Antibody Fv variants against a Muldoonvirus glutaredoxin

The target is glutaredoxin from Muldoonvirus: MIKVYGLPKRVENCYACKRTRQVLDALGVEYKYHEIYEMAGVISWKPGMRAVMQEARAVHGHSSVPLVYSGDTYVGGLRKLLEHLESLGYDTDI

The starting Fv, with its heavy (HC) and light (LC) chains each numbered sequentially: VH: EVQLVESGPSLVKPSQTLSLTCSVTGDSITDNIWNWIRKFPGNKLEFMGYIFPPEIILYKPSLKSRISITRDTSKNQYFLQLNSVTAEDTATYYCARVSFNEDGRSTGMDYWGQGTSVTVSS VL: DIQMTQTTSSLSASLGDGITISCRASQDVKIYLNWYQQKPDGTVKLLIYYASNLQSGVPSRFSGSGSGTDYSLTISNLEQEDIATYFCQQMTYRSVTFGGGTKLEIK

A model of the two together, with the target as the first chain:
Amino acid sequence: MIKVYGLPKRVENCYACKRTRQVLDALGVEYKYHEIYEMAGVISWKPGMRAVMQEARAVHGHSSVPLVYSGDTYVGGLRKLLEHLESLGYDTDI
Amino acid sequence: EVQLVESGPSLVKPSQTLSLTCSVTGDSITDNIWNWIRKFPGNKLEFMGYIFPPEIILYKPSLKSRISITRDTSKNQYFLQLNSVTAEDTATYYCARVSFNEDGRSTGMDYWGQGTSVTVSS
Amino acid sequence: DIQMTQTTSSLSASLGDGITISCRASQDVKIYLNWYQQKPDGTVKLLIYYASNLQSGVPSRFSGSGSGTDYSLTISNLEQEDIATYFCQQMTYRSVTFGGGTKLEIK
């Protein structure tokens, strides 16, 4: 199960987050998309998401979105996801 | 203790680009929300924009066509660029932090730099 | 765009007095309203966030109230160090606007 942590879909100011969902949808790869913030008034961390992003920074040096895991295994961002999918036999040139 | 320090030129000619640096100590710019504000002659404050992780940017709409806010996480600095300046851009420029409370909600601008005065003149 | 109005630009009071500074928003800001103090030397401090929450390290003689479009900062037992200009601010993820400021003088 692919896990993608990214910006709220409603805000739509993260190209890499949108592209990640587009590629996974087009390839028929199952994933869960976790929004890290709620941005409807003040900026608010979604429950548990600050800890997820802090751990990714501390353990993997990952400070950006999207943040991608395969199960519990760190994958990386969009580029690393594409490399991961290609290693599994998917054609990511879409 | 969190400290923010603005640096850059005090005099810029009209039509040039104003470039300022905010140097942050006591906190990492890979967390929290980092702002630029200016104070005009006559003591009016104007929010200019912010940047925060992972690279979310907001600009005041009236500045959007000529403003850029960027960061260098390795130096723990963030930057303001304002293109095509005029005398109306003469102001004291401040950087400021917004942090999150225990509920994970963003609050107010809790630390400000001392400000740097910029004059736009021939 | 949300406009923040402080109708009183300047105000004079005596040591030990209480004062109230008003701030009105052009639309409902849902308590996302902050208050700042700028001292004559230019230093700025956050006093109040979310309309009524006292920032850590700020004396309890400062308090904030209001909802919707109408907000107030109250300072009781005025001290010499309270000479400053006070700004309200609305802040959300997509809009940040300051009031025009209210300058407090001690007579």
């Amino acid at each position: 199960m692919i896990k993608v942590y990214g910006l709220p879909k409603r805000v739509e100011n993260c190209y890499a987050c949108k592209r990640t969902r587009q590629v996974l949808d087009a390839l028929g790869v199952e994933y869960k998309y976790h929004e890290i913030y709620e941005m409807a008034g003040v900026i608010s961390w979604k429950p548990g998401m600050r800890a997820v992003m802090q751990e990714a920074r501390a353990v993997h040096g990952h400070s950006s979105v999207p943040l991608v895991y395969s199960g519990d295994t760190y994958v990386g961002g969009l580029r690393k996801l594409l490399e991961h999918l290609e290693s599994l036999g998917y054609d990511t040139d879409i | 203790e969190v400290q923010l320090v603005e640096s850059g030129p005090s005099l810029v000619k009209p039509s040039q680009t104003l470039s300022l640096t905010c140097s942050v100590t006591g906190d990492s710019i890979t967390d929290n929300i980092w702002n630029w504000i200016r104070k005009f002659p006559g003591n009016k404050l104007e929010f200019m924009g912010y940047i925060f992780p992972p690279e979310i940017i907001l600009y005041k709409p009236s500045l959007k066509s000529r403003i850029s806010i960027t960061r260098d996480t390795s130096k723990n600095q963030y930057f303001l660029q304002l293109n095509s300046v005029t005398a109306e851009d003469t102001a004291t420029y401040y950087c400021a932090r917004v942090s999150f409370n225990e509920d994970g909600r963003s609050t107010g601008m809790d630390y400000w730099g001392q400000g740097t005065s910029v004059t736009v003149s021939s | 765009d949300i406009q923040m109005t402080q109708t009183t630009s300047s105000l004079s009071a005596s040591l030990g007095d209480g004062i109230t500074i008003s701030c009105r928003a052009s639309q409902d800001v849902k308590i996302y309203l902050n208050w700042y103090q700028q001292k004559p030397d230019g230093t700025v401090k956050l006093l109040i966030y979310y309309a009524s929450n006292l920032q850590s390290g700020v004396p309890s003689r400062f308090s904030g109230s209001g909802s919707g479009t109408d907000y107030s900062l109250t300072i009781s037992n005025l001290e010499q160090e309270d000479i400053a200009t006070y700004f309200c601010q609305q802040m959300t993820y997509r809009s940040v606007t300051f009031g025009g400021g209210t300058k407090l003088e001690i007579k």

All structures and changes in binding described here are computed predictions, unconfirmed by measurement.

The first round makes LC Tyr93Trp, in CDR-L3. The tyrosine lies against target Met39, Ala40, Gly41 and Ile43 and hydrogen-bonds to target Arg10. The variant and the template, the best design so far, are predicted to bind about equally, so the template stands. Tryptophan loses the Arg10 bond but reaches target Val11 and keeps hydrogen bonds to the Met39 and Gly41 backbone. Either aromatic ring seems to suit this loop.

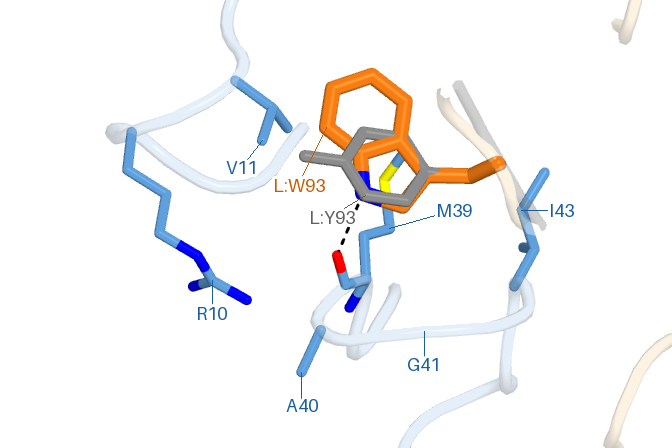
LC Tyr93Trp, with the old side chain in gray, the new one in orange, and target Arg10, Val11, Met39, Gly41 and Ile43 in blue. Throughout, dashed lines are the polar contacts of just the one model drawn; some don't hold up in repeat predictions, and the text doesn't count them.

Round two combines HC Ile56Val with LC Tyr50Asn/Tyr93Ile. HC Ile56, in CDR-H2, contacts target Leu7, Tyr37 and Met39, while LC Tyr50, in CDR-L2, rests on target Val42. With these mutations, binding is predicted to weaken, and they are dropped. The valine loses Met39, the asparagine only grazes Val42, and the new isoleucine holds only target Ile43. Losing the aromatic ring at LC 93 is a plausible cause, though not an isolated one.

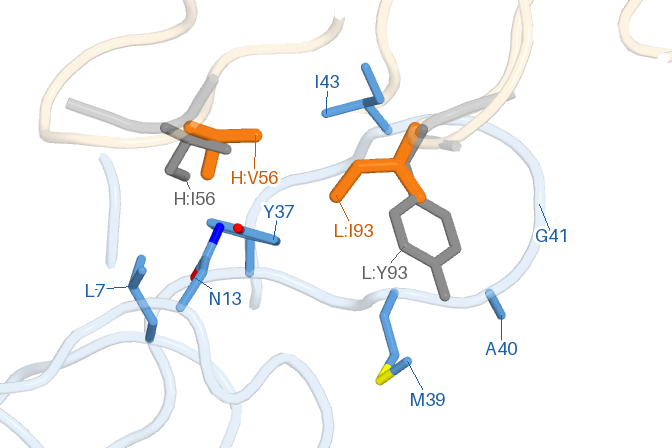
LC Tyr93Ile and HC Ile56Val, with target Leu7, Tyr37, Met39, Gly41 and Ile43.

Round three examines HC Phe52Leu/Pro54Lys/Phe100Leu. In CDR-H2, HC Phe52 touches target Tyr37 and Ile43, and HC Pro54 touches target Leu7, Ser64 and Val65. HC Phe100, in CDR-H3, meets target Ile43, Trp45 and Arg50. Predicted binding is diminished, and the template is kept. Both leucines still find hydrophobic partners and the lysine reaches target Ser63, but HC Gly104 and HC Ser106 lose their backbone pairing with Trp45 and Ile43. Together, the mutations may shift CDR-H3 out of register.

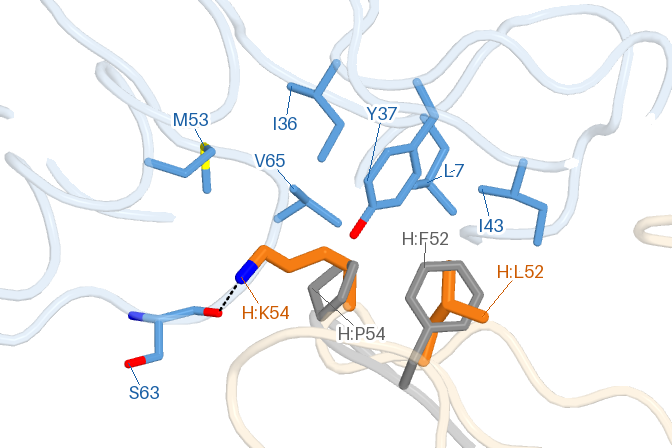
HC Pro54Lys/Phe52Leu, with target Leu7, Tyr37, Ile43, Ser63 and Val65.

In round four, HC Asp31Thr replaces a CDR-H1 residue that forms a salt bridge with Arg50 in a target helix. Variant and template bind about the same in the prediction, and the aspartate stays. Threonine only brushes target Arg57, while the HC Asn101 backbone picks up Arg50. The salt bridge appears dispensable, perhaps because water competes for such charges.

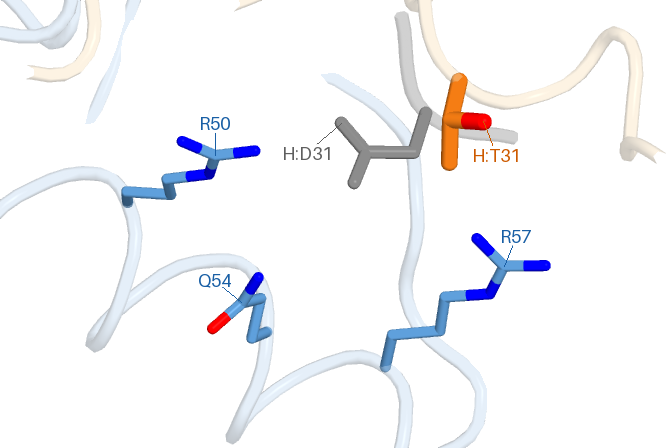
HC Asp31Thr, with target Arg50, Gln54 and Arg57.

Round five joins HC Ile33Phe/Ser106Ala with LC Arg94Asn. HC Ile33 skims target Ile43, HC Ser106 bonds to the Ile43 backbone through both main chain and side chain, and LC Arg94 has no lasting contact. Binding is expected to weaken, so the set is discarded. Phenylalanine settles against Ile43 and asparagine stays clear of the target, while alanine keeps only the main-chain bond. The missing hydroxyl may account for part of the loss.

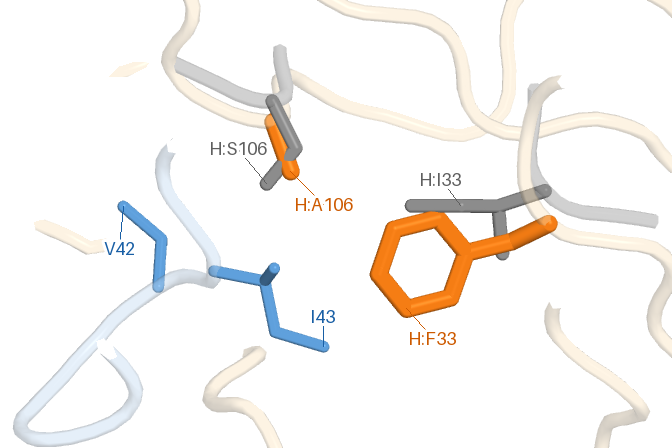
HC Ser106Ala/Ile33Phe, with target Val42 and Ile43.

Round six returns to HC Phe52Leu/Ile56Val, at the positions flanking target Tyr37, and adds LC Met91His in CDR-L3, where the methionine scarcely reaches target Val42. Predicted binding is enhanced, and this becomes the template. Histidine sits against Val42, leucine keeps Tyr37 and target Ile43, and the valine backbone bonds to target Asn13. HC Tyr50 also gains Ile43. Both HC mutations appeared in weaker variants, so their value may depend on context, and no single mutation can take the credit.

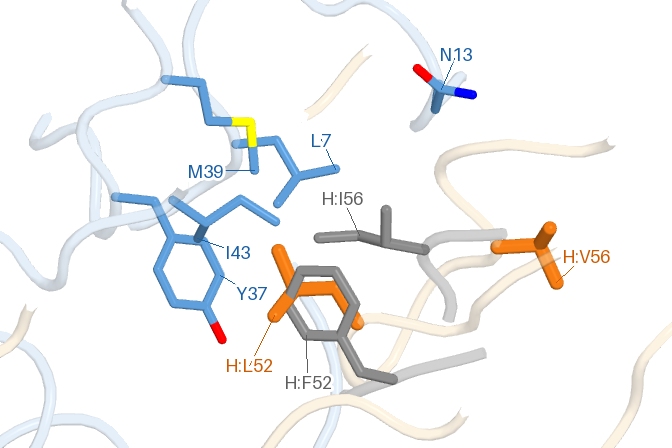
HC Phe52Leu/Ile56Val, with target Leu7, Asn13, Tyr37, Met39 and Ile43.

Round seven makes HC Glu55Gly, removing a CDR-H2 side chain that lies against target Leu7 and Cys14. The variant is predicted to bind more tightly than the template and replaces it. Glycine itself hardly touches the target, but HC Pro53 now meets target Trp45, and HC Pro54 gains target Tyr37 and a backbone bond to Val65. The HC Asp31 salt bridge disappears. Glycine probably lets the loop reseat while removing a charge from a nonpolar patch.

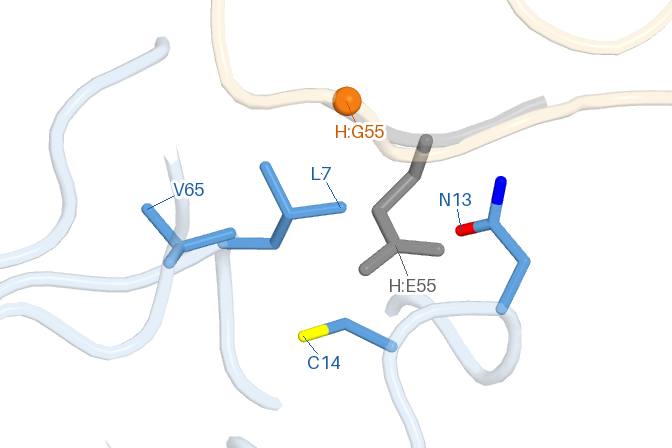
HC Glu55Gly, with target Leu7, Asn13, Cys14 and Val65.

Round eight tries HC Asp31Ser, where the aspartate now only grazes target Gln54. Binding is expected to stay about the same, and the template is unchanged. Serine makes slight contact with target Arg57, much as threonine did, again suggesting a peripheral position.

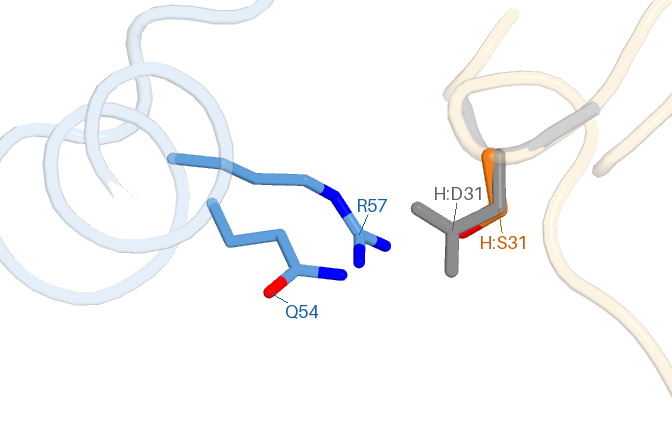
HC Asp31Ser, with target Gln54 and Arg57.

Round nine examines the neighboring HC Thr30Glu. The threonine hydrogen-bonds to target Arg57 and touches target Ser63. Predicted binding is essentially unaffected, so threonine remains. Glutamate bonds to Ser63 and, through its backbone, to Arg57, but forms no salt bridge. One set of polar contacts seems simply to replace another.

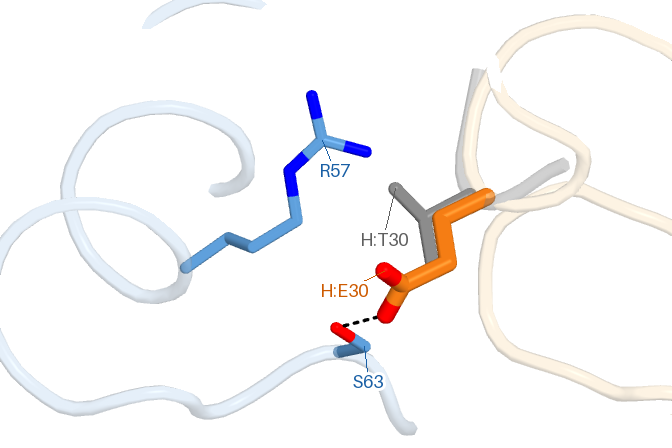
HC Thr30Glu, with target Arg57 and Ser63.

Round ten makes HC Leu58Phe, at a CDR-H2 position that only just reaches target Asn13. The variant binds more tightly in the prediction and becomes the template. The ring contacts target Val11, Asn13 and Met39, probably covering surface that the smaller leucine leaves open.

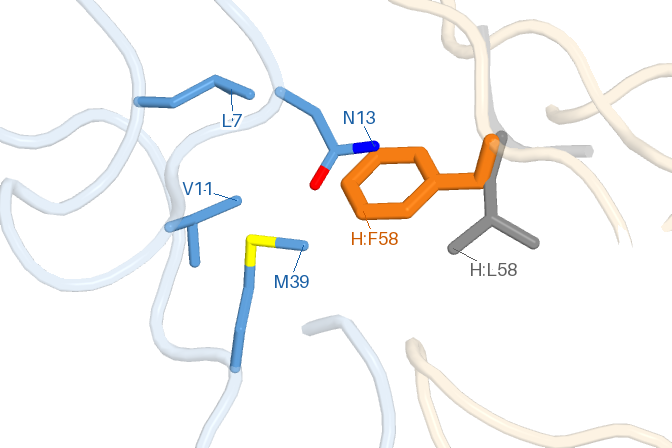
HC Leu58Phe, with target Leu7, Val11, Asn13 and Met39.

Round eleven combines HC Phe58Leu/Ser106Leu with LC His91Met, undoing two adopted mutations and replacing the serine bonded to target Ile43. Binding is predicted to weaken greatly, and the template stands. HC Leu58 loses target Val11 and Met39, and LC Met91 withdraws from target Val42. HC Leu106 contacts Val42 and Ile43 but cannot hydrogen-bond through its side chain. Any of these changes could contribute.

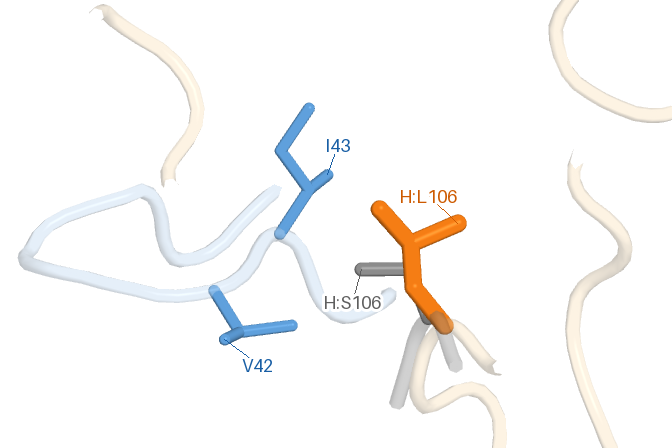
HC Ser106Leu, with target Val42 and Ile43.

Round twelve examines HC Pro53Phe, replacing the CDR-H2 proline that rests on target Trp45. Predicted binding is sharply diminished, and proline is retained. The contacts do not explain this, since phenylalanine keeps Trp45 and adds target Met53, Ser63 and a backbone bond to Tyr37. HC Pro54 does lose Tyr37, so the loop may depend on proline's compact, rigid ring for its shape.

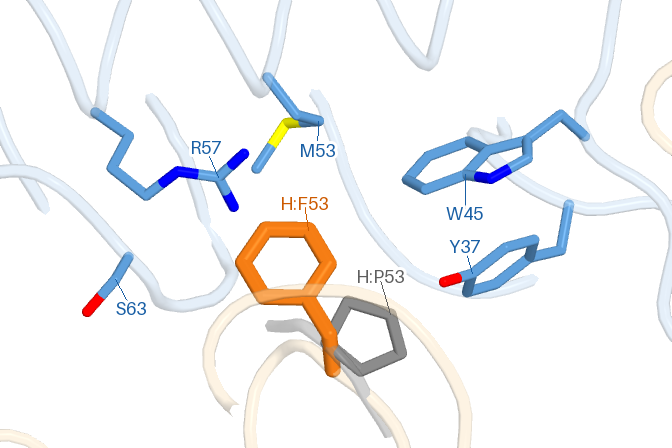
HC Pro53Phe, with target Tyr37, Trp45, Met53, Arg57 and Ser63.

Round thirteen makes HC Arg105Lys in CDR-H3, where arginine lies against target Ser44. Variant and template are predicted to bind alike, and arginine stays. Lysine only skims target Val42, Ile43 and Ser44, suggesting that the guanidinium group adds little.

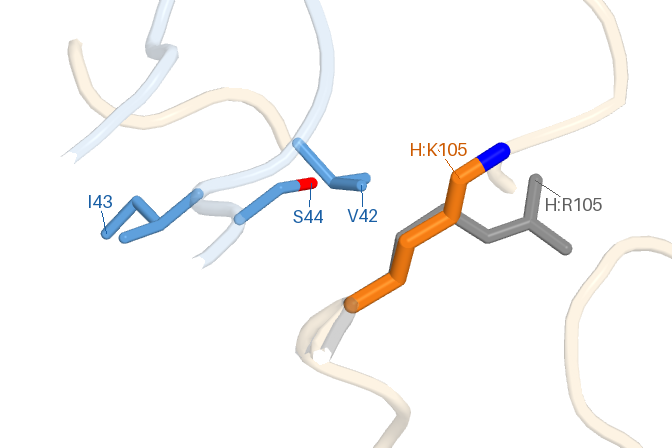
HC Arg105Lys, with target Val42, Ile43 and Ser44.

Round fourteen introduces HC Phe58Leu/Glu102Asp/Ser106Asp. The phenylalanine spans target Val11, Asn13 and Met39, the glutamate has no steady partner, and the serine bonds to target Ile43. Binding is expected to stay about the same, so the template is kept. Leucine again loses Val11 and Met39, and HC Asp102 stays clear of the target, but HC Asp106 preserves the serine's bonding pattern. The contrast with round eleven is consistent with a polar preference at HC 106. It also shows that the ring at HC 58 is not essential in every setting.

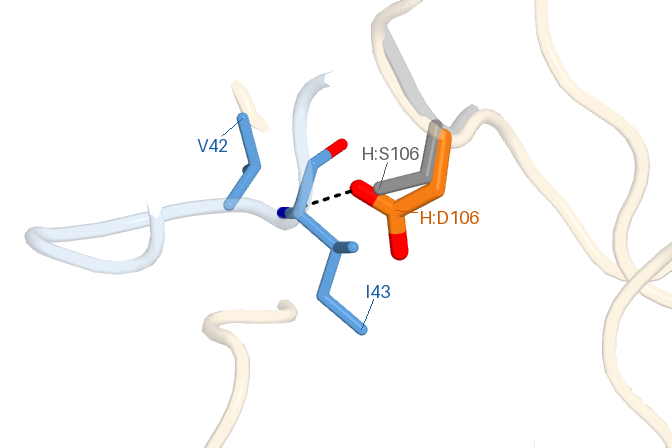
HC Ser106Asp, with target Val42 and Ile43.

Round fifteen examines LC Tyr50Ile, replacing a tyrosine that leans on target Val42. Predicted binding is little affected, and tyrosine remains. Isoleucine makes no lasting contact, perhaps tolerably because LC Tyr32 and LC His91 also cover Val42.

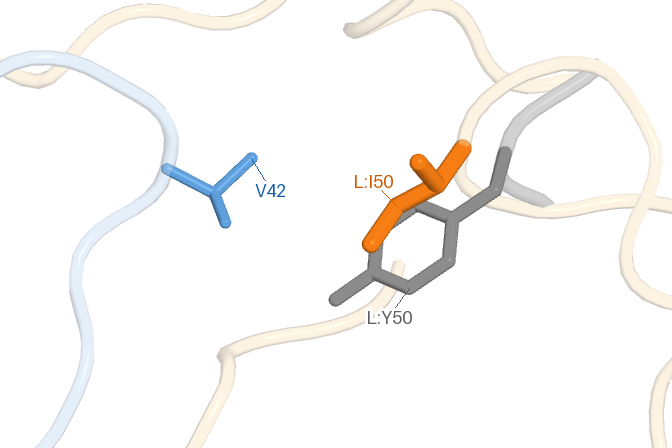
LC Tyr50Ile, with target Val42.

The best design is the template from round ten, carrying HC Phe52Leu/Glu55Gly/Ile56Val/Leu58Phe and LC Met91His. It is predicted to bind far better than the starting Fv, with a confidently modelled interface.

Its sequence is: VH: EVQLVESGPSLVKPSQTLSLTCSVTGDSITDNIWNWIRKFPGNKLEFMGYILPPGVIFYKPSLKSRISITRDTSKNQYFLQLNSVTAEDTATYYCARVSFNEDGRSTGMDYWGQGTSVTVSS VL: DIQMTQTTSSLSASLGDGITISCRASQDVKIYLNWYQQKPDGTVKLLIYYASNLQSGVPSRFSGSGSGTDYSLTISNLEQEDIATYFCQQHTYRSVTFGGGTKLEIK

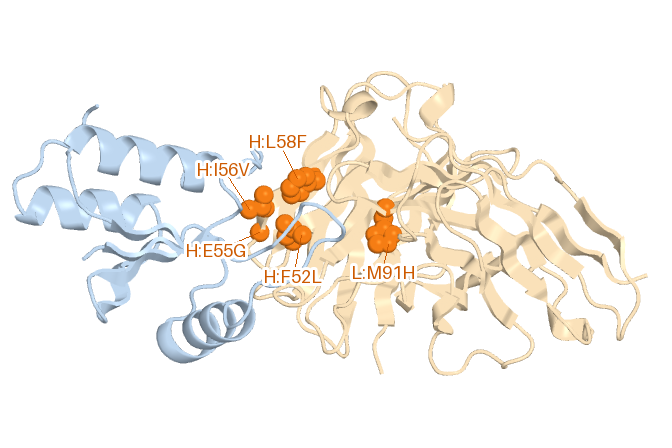
The final complex, with the target in pale blue, the binder in pale orange, and side chains that differ from the start as orange spheres.

The predictions favor a binder that encloses the target loop from Met39 to Trp45. Target Ile43 is central, surrounded by HC Ile33, HC Tyr50, HC Phe100 and LC Tyr93, while HC Gly104 and HC Ser106 pair with the backbone of Trp45 and Ile43. A small hydrogen-bonding side chain appears best at HC 106, and an aromatic one at LC 93. In CDR-H2, the predictions favor proline at HC 53, glycine over glutamate at HC 55, and, less strictly, phenylalanine at HC 58 to reach target Val11 and Met39. HC Leu52, HC Val56 and LC His91 are supported only as a group.

HC 30, HC 31, HC 105 and LC 50 tolerate their single substitutions, and acidic residues facing the target's helical arginines bring no predicted gain. The clearest thing to avoid is a bulky ring at HC 53. Nonpolar residues at HC 106, isoleucine at LC 93 and changes that break the CDR-H3 backbone pairing also look unfavorable, although each appears only alongside other mutations.